# Shaping a nanobody against human RPUSD3

One lysine stood out at this site on the human mitochondrial mRNA pseudouridine synthase RPUSD3. Projecting from a strand, it both formed a salt bridge with the starting nanobody and rested against one of its prolines. All structures and outcomes described here were computed, not measured.

Target sequence: LGVRPVPEDAGFGTEARHQRQPRGSCQRSGPLGDQPFAGLLPKNLSREELVDALRAAVVDRKGPLVTLNKPQGLPVTGKPGELTLFSVLPELSQSLGLREQELQVVRASGKESSGLVLLSSCPQTASRLQKYFTHARRAQRPTATYCAVTDGIPAASEGKIQAALKLEHIDGVNLTVPVKAPSRKDILEGVKKTLSHFRVVATGSGCALVQLQPLTVFSSQLQVHMVLQLCPVLGDHMYSARVGTVLGQRFLLPAENNKPQRQVLDEALLRRLHLTPSQAAQLPLHLHLHRLLLPGTRARDTPVELLAPLPPYFSRTLQCLGLRLQ

Starting nanobody: EVQLVESGGGLVKPGGSLRLSCAASGFTFSNYAAAWFRQAPGKEREFVSAISWSGSTYYADSVKGRFTISRDNAKNSLYLQMNSLRAEDTAVYYCAATPGYEDFYSSWEYDYWGQGTLVTVSS

The two are predicted to dock like this:
């Protein structure tokens, strides 16, 4: 069905309304459809299999630009010998017929999220886009829009999330921790002020479909921002335990005392998702870099929009919960 | 007052070695990730190598096996050992630091930058 487009200005795009789908068509898992988390990378992928998966993940090619829909859980960079997006770029370039041209990562979603990765075979194009993104960040003009499913519904239908964050290394795990009222000394010690915008697109079954636009960069920023709203991202097995519930009221728990734990969903939500508690502990993170705005080729042109389709597991969750991006 | 100052650049023959240093001041370096980027004449700035605050290292494919990044938090210093240098390694090398990132590879994730040191590889 047709969408009523509105010109992009600096907001969340052309579909800025809440929609509740009263009746989701969520199907129970069957033998071949017994994959409620369809679309995830297989464990123990070979190098060749990763290259094949990434080639299949190409969603757009325009001039020197190659756009991927990155699967959840694939790191962009890593230690020597690890399979990462960066480690297989030469093979991917060869597979795409760009043999003598090196692909460069211009913009990517993080390891735990899925969605857009922008690559360029032209260094000049990569540099121009990096300058564009830097300028947009300095002007607080969002260029990236993530979609998330949250356990809980934010109190406001849209808003800003501001938080000072730091990285803590605890028991071999890097954790992002909020810092209240950071001093200048705290900032020089590595605390960074962060900002994102959010908009609730739809609600259902105690959950929300939320669009998130980060205006700053920090590890796990969007996950922690949603925890601070008491609405953890579905599949957040790192930070969701920081939200506790007593008598139906949600509270923030101290980050230092609430280490990563598998997310626990209430029984009603498990039933709506058709998941056992064991399956829910395996939920992939429902955080997807859905949209990037790029500059038009001419100054008067509208921004170019890159889109990555939602992963199958994400779409299944939306159906189960009666949520619709449109 | 935040400063990153690179040193150790110079002229070297192909196959030779150089060690770059970056002295950090005005912030708690040990809490930051750090990286080297380079910009060759007529080209755009590109990622070379990064090291996390906990010591994990990352390299561009073009320098793997030849360059080694390291840090000395007691001296607030970042290093790049460059071996088996090639003409295409000729560039101005920049030191950069950030308290947090999603992607080490991207220059926009780094908050602080040095002025650069020139490395020229030629016979």
């Amino acid at each position: 069905l047709g969408v009523r487009p509105v010109p992009e200005d600096a907001g969340f795009g052309t579909e800025a309304r809440h929609q509740r789908q009263p009746r989701g068509s969520c199907q129970r898992s069957g033998p071949l459809g017994d994959q409620p988390f369809a679309g995830l990378l297989p464990k123990n992928l070979s190098r060749e299999e990763l290259v094949d998966a990434l080639r299949a993940a190409v969603v757009d090619r325009k001039g020197p630009l190659v756009t991927l829909n990155k699967p959840q859980g694939l790191p962009v960079t890593g230690k020597p010998g690890e399979l990462t997006l960066f480690s297989v770029l030469p093979e991917l370039s060869q597979s795409l017929g760009l043999r003598e041209q090196e692909l460069q990562v211009v913009r990517a979603s993080g390891k735990e999220s899925s969605g857009l990765v922008l690559l360029s075979s032209c260094p000049q194009t990569a540099s121009r886009l990096q300058k564009y993104f830097t300028h947009a960040r300095r002007a607080q003009r969002p260029t990236a829009t993530y979609c998330a499913v949250t356990d809980g519904i934010p109190a406001a239908s849209e808003g800003k999330i501001q938080a000072a964050l730091k990285l803590e290394h605890i028991d071999g795990v890097n954790l992002t921790v909020p810092v209240k009222a950071p001093s200048r000394k705290d900032i020089l010690e590595g605390v960074k002020k962060t900002l994102s915008h959010f908009r609730v697109v739809a609600t259902g079954s105690g959950c929300a479909l939320v669009q998130l636009q980060p205006l700053t960069v920090f590890s796990s920023q969007l996950q922690v921002h949603m925890v601070l709203q008491l609405c953890p991202v579905l599949g957040d097995h790192m930070y969701s335990a920081r939200v506790g519930t007593v008598l139906g009221q949600r509270f923030l728990l101290p980050a230092e005392n609430n280490k990563p734990q598998r997310q626990v969903l209430d029984e009603a939500l498990l039933r709506r998702l058709h998941l056992t508690p064991s399956q829910a502990a395996q939920l992939p993170l429902h955080l997807h870099l859905h949209r990037l705005l790029l500059p038009g080729t001419r100054a008067r042109d509208t921004p170019v929009e890159l889109l990555a389709p939602l992963p199958p597991y994400f779409s299944r969750t939306l159906q189960c919960l009666g949520l619709r991006l449109q | 007052e935040v400063q990153l100052v690179e040193s150790g650049g110079g002229l070297v023959k192909p196959g030779g070695s150089l060690r770059l240093s970056c002295a950090a001041s005005g912030f708690t370096f040990s809490n930051y990730a750090a990286a080297w980027f380079r910009q060759a004449p007529g080209k755009e700035r590109e990622f070379v190598s990064a090291i996390s605050w906990s010591g994990s290292t990352y390299y561009a494919d073009s320098v793997k096996g030849r360059f080694t990044i390291s840090r000395d938090n007691a001296k607030n210093s970042l290093y790049l050992q460059m071996n088996s240098l090639r003409a295409e390694d000729t560039a101005v090398y920049y030191c950069a630091a950030t308290p947090g990132y999603e992607d080490f590879y991207s220059s926009w994730e780094y908050d602080y930058w040095g002025q650069g040191t020139l490395v020229t590889v030629s016979s």

That lysine was Lys192, and its partners were Asp111 and Pro99 in the binder's CDR3, numbering each chain sequentially. CDR1 met the target around Ile187 to Gly190, while CDR2 reached Leu167 and Thr77. Each round began from the best design so far.

## Round 1: D103T+W108H

D103T+W108H, both in CDR3, brought a large predicted loss. Binder Asp103 had grazed target Val76 and Ala108, while Trp108 had lain against target Arg107, Gln130 and Val217. The variant could not be placed reliably, so neither edit could be blamed alone.

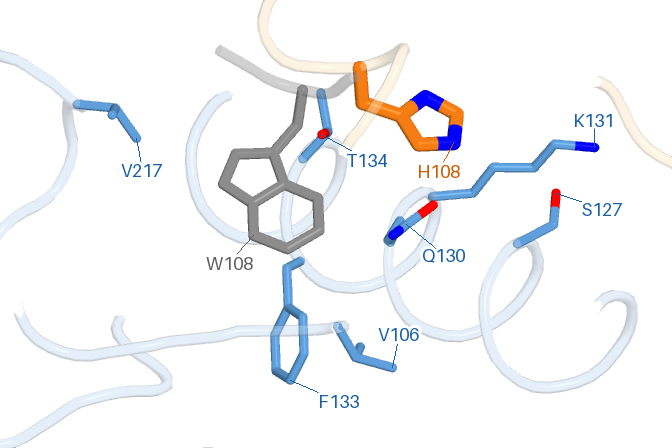
W108H, with the old side chain gray, the new one orange, and target residues including Gln130, Thr134 and Val217 blue. In every panel, a dashed line is a polar contact in that particular model; the discussion ignores those that don't recur across predictions.

## Round 2: Y58F+W108H

With Y58F+W108H, the design ranked far lower than the start. Tyr58 in CDR2 had rested on target Thr77 and Gly78, and phenylalanine removed just its hydroxyl. No trustworthy pose emerged to show what had mattered.

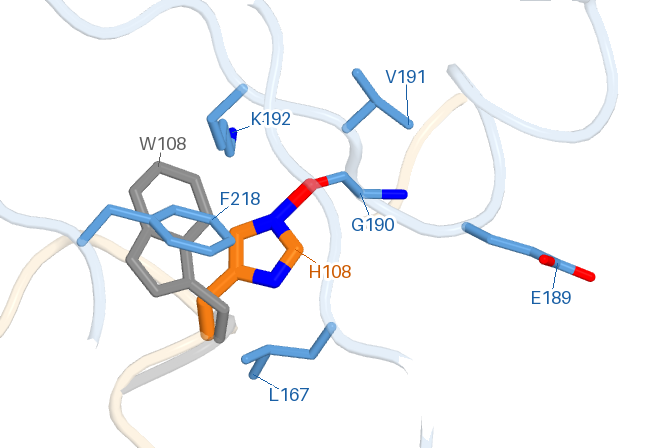
W108H with the old binder laid onto the new pose, near target Leu167, Lys192 and Phe218.

## Round 3: Y32W+W108H

Y32W+W108H slightly underperformed in silico. In CDR1, Trp32 still touched target Gly190 but lacked tyrosine's hydrogen bond to the Ile187 backbone. The smaller His108 only brushed target Thr134 and Arg137. Either change could have cost a little, and the starting design stayed.

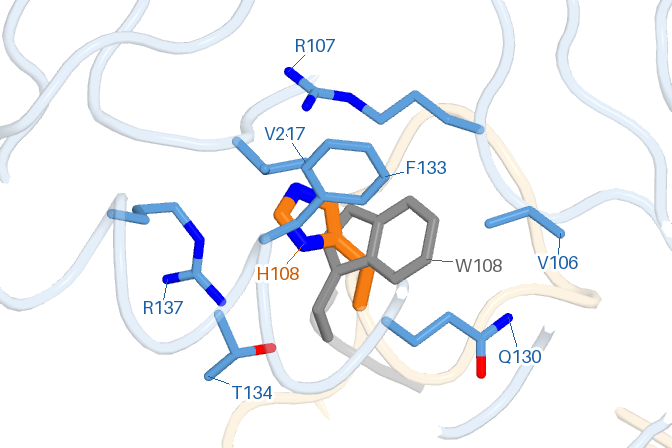
W108H among target Arg107, Gln130, Thr134 and Arg137.

## Round 4: Y105F+W108H

Y105F+W108H was slightly superior by the score and became the best design so far. Phe105 in CDR3 kept tyrosine's contacts with target Thr77, Phe86 and Val105, a largely nonpolar patch suited to either ring. His108 settled against target Thr134 and retained a backbone hydrogen bond to Arg137, while framework Glu44 gained contact with target Gln124. Neither edit was tested alone.

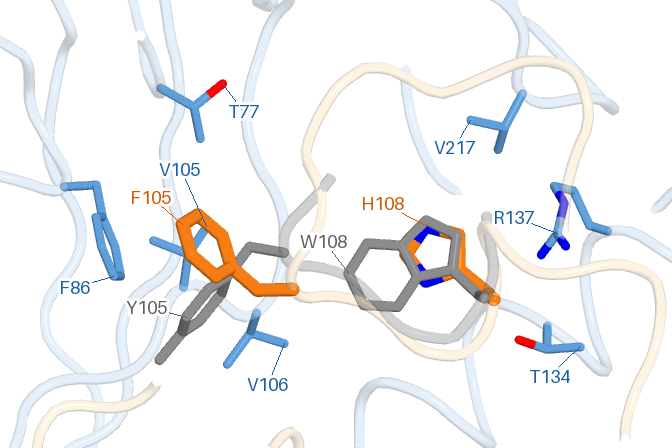
Y105F+W108H beside target Thr77, Phe86, Val105, Thr134 and Arg137.

## Round 5: F105Y+S107P

Predicted affinity was far lower after F105Y+S107P. The hydroxyl returned at binder position 105, and proline replaced a CDR3 serine that had skimmed target Gln130. Proline may have constrained the loop, but the pose was too uncertain to tell.

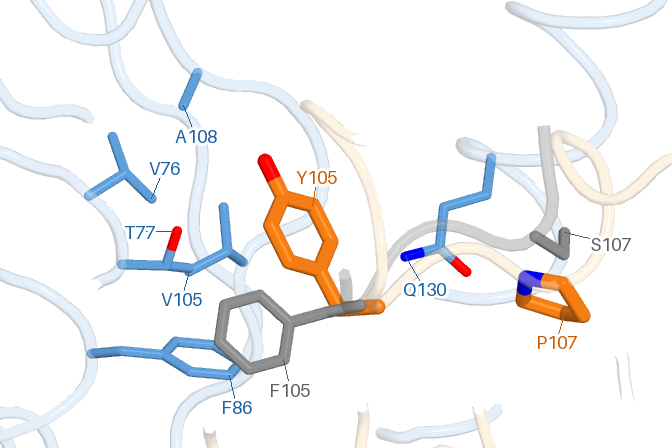
F105Y+S107P near target Phe86, Val105 and Gln130.

## Round 6: K64E+F105Y

K64E+F105Y proved far inferior by the score. The charge reversal affected framework Lys64, which had no steady target contact, while Phe105 had been part of the interface. Without a dependable pose, contacts could not explain the drop.

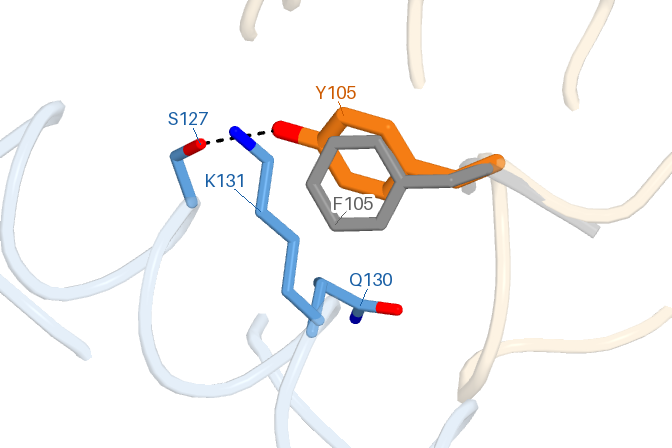
F105Y with the old binder overlaid on the new pose, near target Ser127, Gln130 and Lys131.

## Round 7: F105Y+E109M

F105Y+E109M also gave a large predicted loss. Glu109 in CDR3 had leaned on target Val217. Methionine might seem a natural partner for valine, yet no credible arrangement was found, and the round 4 design remained in place.

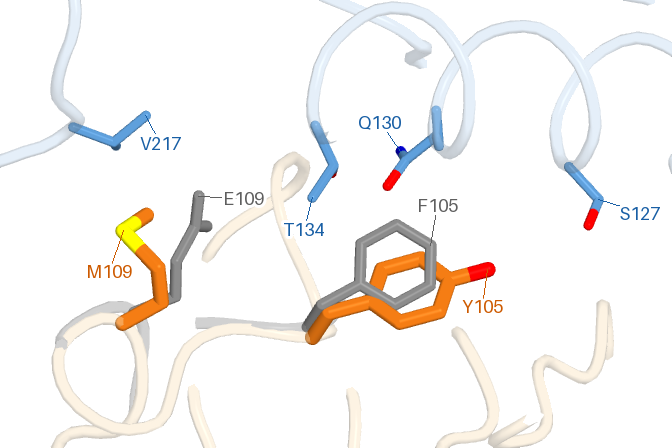
F105Y+E109M with the old binder overlaid on the new pose, near target Gln130, Thr134 and Val217.

## Round 8: A33V+F105Y

A33V+F105Y ranked higher, and both edits were carried forward. Tyr105 now lay against target Val105 and Gln130, giving up Thr77 and Phe86. Binder Glu109 left target Val217 to touch and hydrogen-bond with Thr134, and His108 added a backbone hydrogen bond to target Arg138.

Neither alanine nor valine at CDR1 position 33 made steady target contact. Since F105Y had fared badly with other partners, valine plausibly helped by supporting the loops from within, although it was never tested alone.

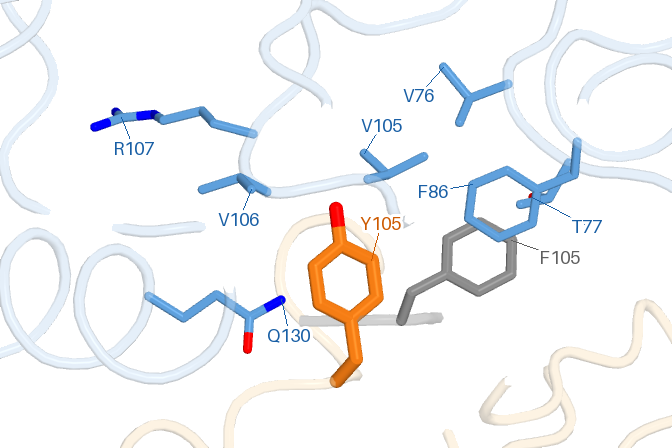
F105Y among target Thr77, Phe86, Val105 and Gln130.

## Round 9: Y101H

Y101H alone produced a large predicted gain and was kept. Tyr101 in CDR3 had scarcely reached target Ser219, whereas histidine nestled against Val217 and Phe218. The smaller ring apparently fitted this target loop better, outweighing binder Glu109's lost packing against target Thr134.

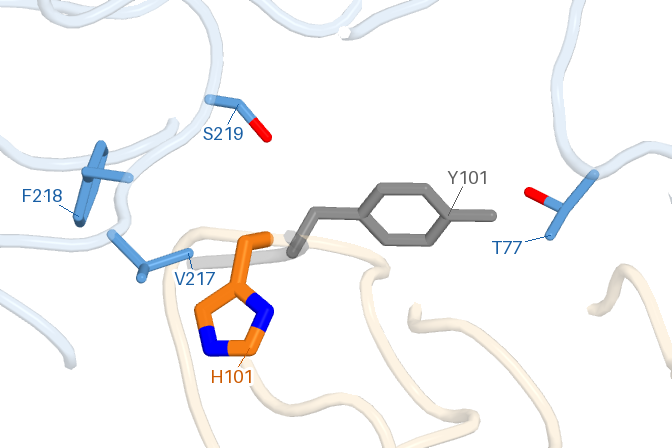
Y101H beside target Val217, Phe218 and Ser219.

## Round 10: V33A+S56T+H101Y

V33A+S56T+H101Y underperformed heavily in silico. It undid two retained edits and added a methyl group to CDR2 Ser56, which had touched target Lys79. Losing the binder's Val33 and His101 was a plausible cause, but the new pose was too doubtful to interpret.

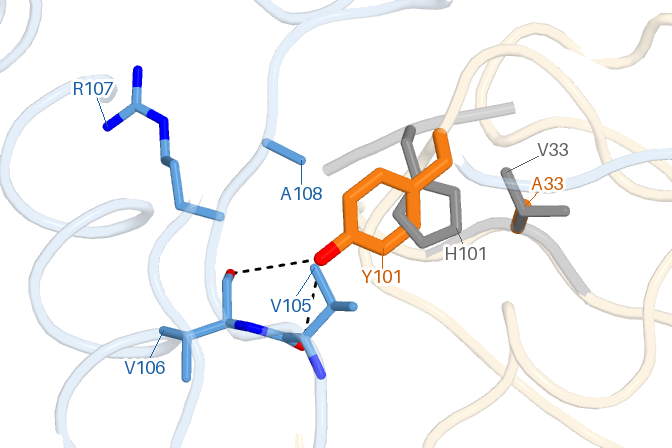
V33A+H101Y with the old binder overlaid on the new pose, near target Val105 through Ala108.

## Round 11: V33A+H101Y+E102D

V33A+H101Y+E102D ranked far lower than the round 9 design. Ala33 had no steady target partner, and Tyr101 lay against target Val217 and Ser219. Binder Asp102, like the longer glutamate, merely grazed target Thr77 and Ser219. These modest contact changes did not explain so large a fall.

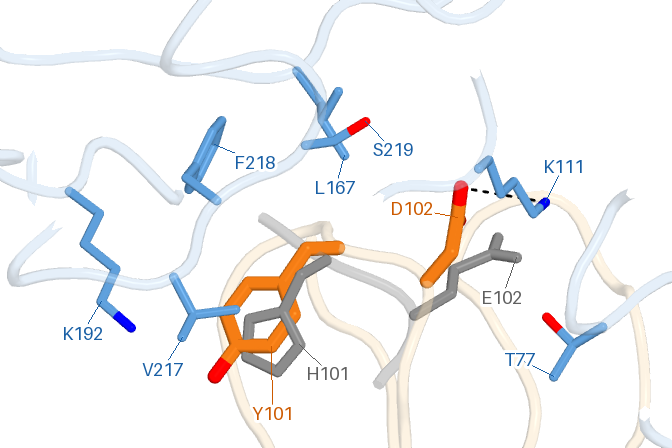
H101Y+E102D near target Thr77, Val217, Phe218 and Ser219.

## Round 12: V33A+H101Y+D103L

For V33A+H101Y+D103L, predicted affinity was again far lower. Binder Asp103 had lightly touched target Val217, and leucine offered a greasier surface, but the complex could not be modelled with confidence. The accompanying reversions obscured leucine's own effect.

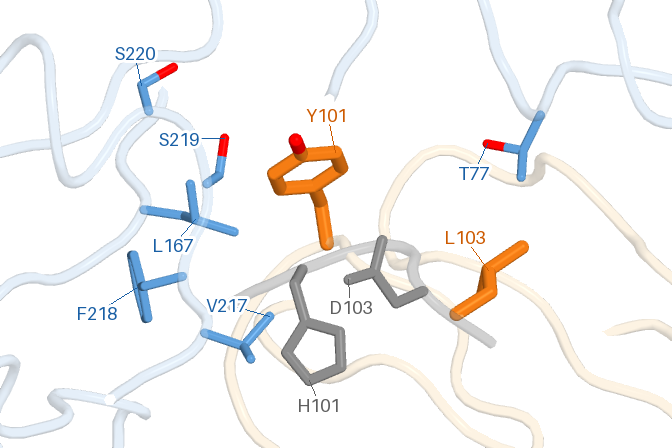
H101Y+D103L near target Leu167 and Val217 through Ser220.

## Round 13: D61R

D61R gave a slight predicted gain and joined the best design so far. Framework Asp61 had held its negative charge close to the target's Glu102. Arginine preserved the packing and backbone hydrogen bond there, probably relieved the repulsion, and added a hydrogen bond to the backbone of target Arg99. Binder Tyr58 also gained one to the backbone of target Gly78.

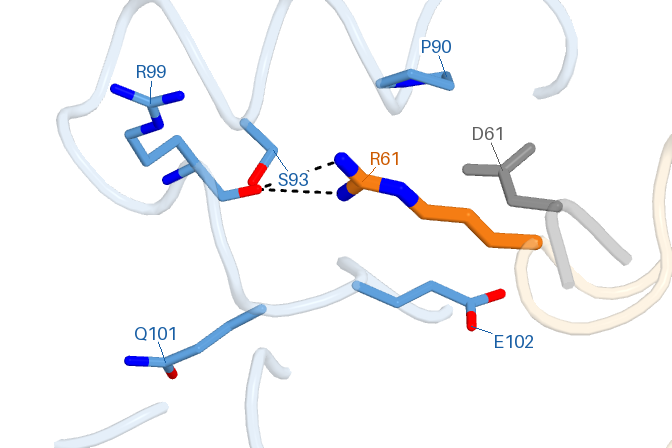
D61R beside target Arg99, Gln101 and Glu102.

## Round 14: S56E+T98E

S56E+T98E was inferior by the score. Both original side chains had made only glancing contact. Now Glu56 in CDR2 pressed against target Lys79, and Glu98 in CDR3 formed a salt bridge with target Lys192. Despite further packing gains elsewhere, binder Tyr58 lost target Phe86 and its hydrogen bond to Gly78, and Arg61 lost its bond to target Arg99. Those losses may have outweighed the added charge pair.

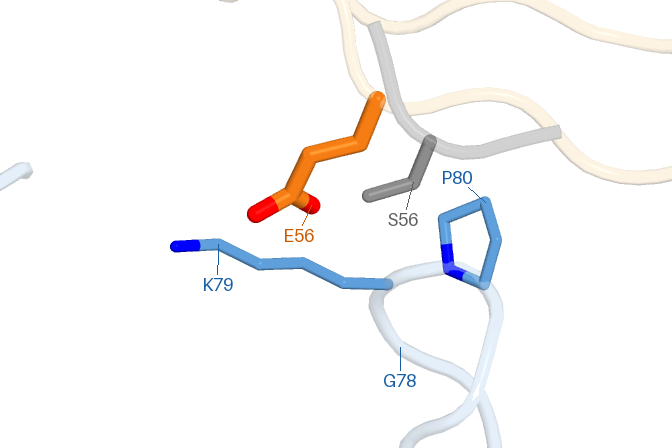
S56E beside target Gly78, Lys79 and Pro80.

## Round 15: Y105W

Y105W left predicted affinity essentially unchanged, so tyrosine stayed. The larger ring kept target Val105 and added Val76, and binder Ser56 met target Lys79. However, binder Trp53 lost target Leu167, Tyr58 lost target Phe86, and Arg61 lost its hydrogen bond to target Arg99. The trade appeared to be even.

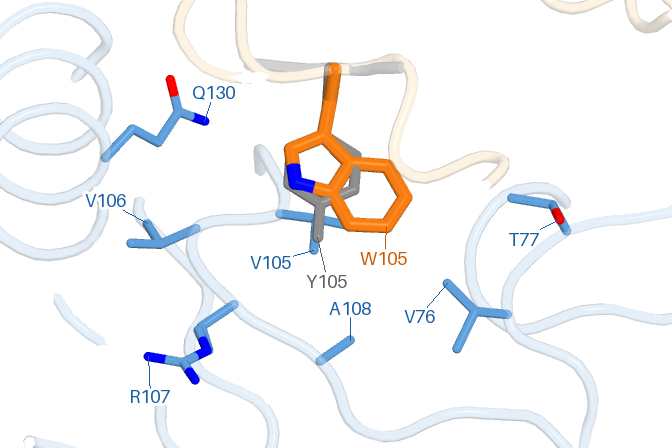
Y105W among target Val76, Thr77, Val105 and Gln130.

## Round 16: N31R+S54T+S56D

N31R+S54T+S56D ranked lower and was dropped. In CDR1, Arg31 exchanged asparagine's hydrogen bond to the target Glu189 backbone for one to the Leu167 backbone, plus a salt bridge with Glu168. In CDR2, Thr54 newly brushed target His169 and Asn174, and Asp56 formed a salt bridge with target Lys79. Yet the Tyr58 and Arg61 contacts lost in round 14 vanished again, suggesting that the new pairings came at their expense.

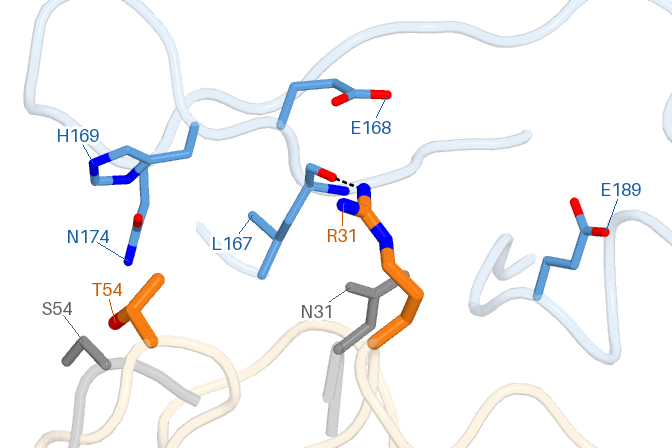
N31R+S54T near target Leu167, Glu168, His169, Asn174 and Glu189.

## A33V+D61R+Y101H+W108H

The overall best was the round 13 design, which carried these edits, had a confidently predicted interface and ranked far higher than the start.

Final nanobody: EVQLVESGGGLVKPGGSLRLSCAASGFTFSNYVAAWFRQAPGKEREFVSAISWSGSTYYARSVKGRFTISRDNAKNSLYLQMNSLRAEDTAVYYCAATPGHEDFYSSHEYDYWGQGTLVTVSS

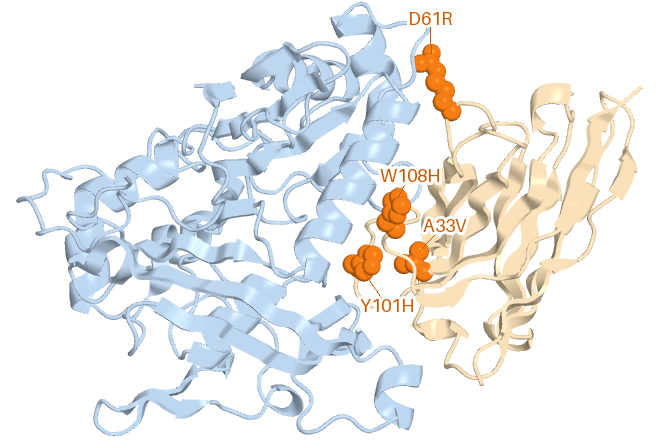
The whole complex, with the target pale blue, the binder pale orange, and the A33V+D61R+Y101H+W108H side chains as orange spheres.

What did this target want from a binder? The predictions favored a compact histidine at binder position 101 against target Val217, and an aromatic ring at 105 against target Val105, with no advantage from tryptophan. They mildly preferred arginine to aspartate at 61, beside target Glu102. Valine at 33 and histidine at 108 belonged to the favored combination, though neither was isolated.

The rest of the modelled interface relied on binder Thr28, Asn31 and Tyr32 hydrogen-bonding to the target backbone from Ile187 to Glu189. The binder's aromatic Trp53 covered target Leu167, while its Tyr58 and Phe104 covered target Thr77 and Phe86. Its Gly100 backbone bonded to target Ser219, and its acidic Glu109 and Asp111 paired with target Arg137 and Lys192.

The predictions disfavored combining Ala33, Tyr105 and His108 in the binder, which ranked lower whenever tried. They also disfavored edit sets that put an acid at position 56, where new salt bridges came with lost contacts at binder Tyr58 and Arg61.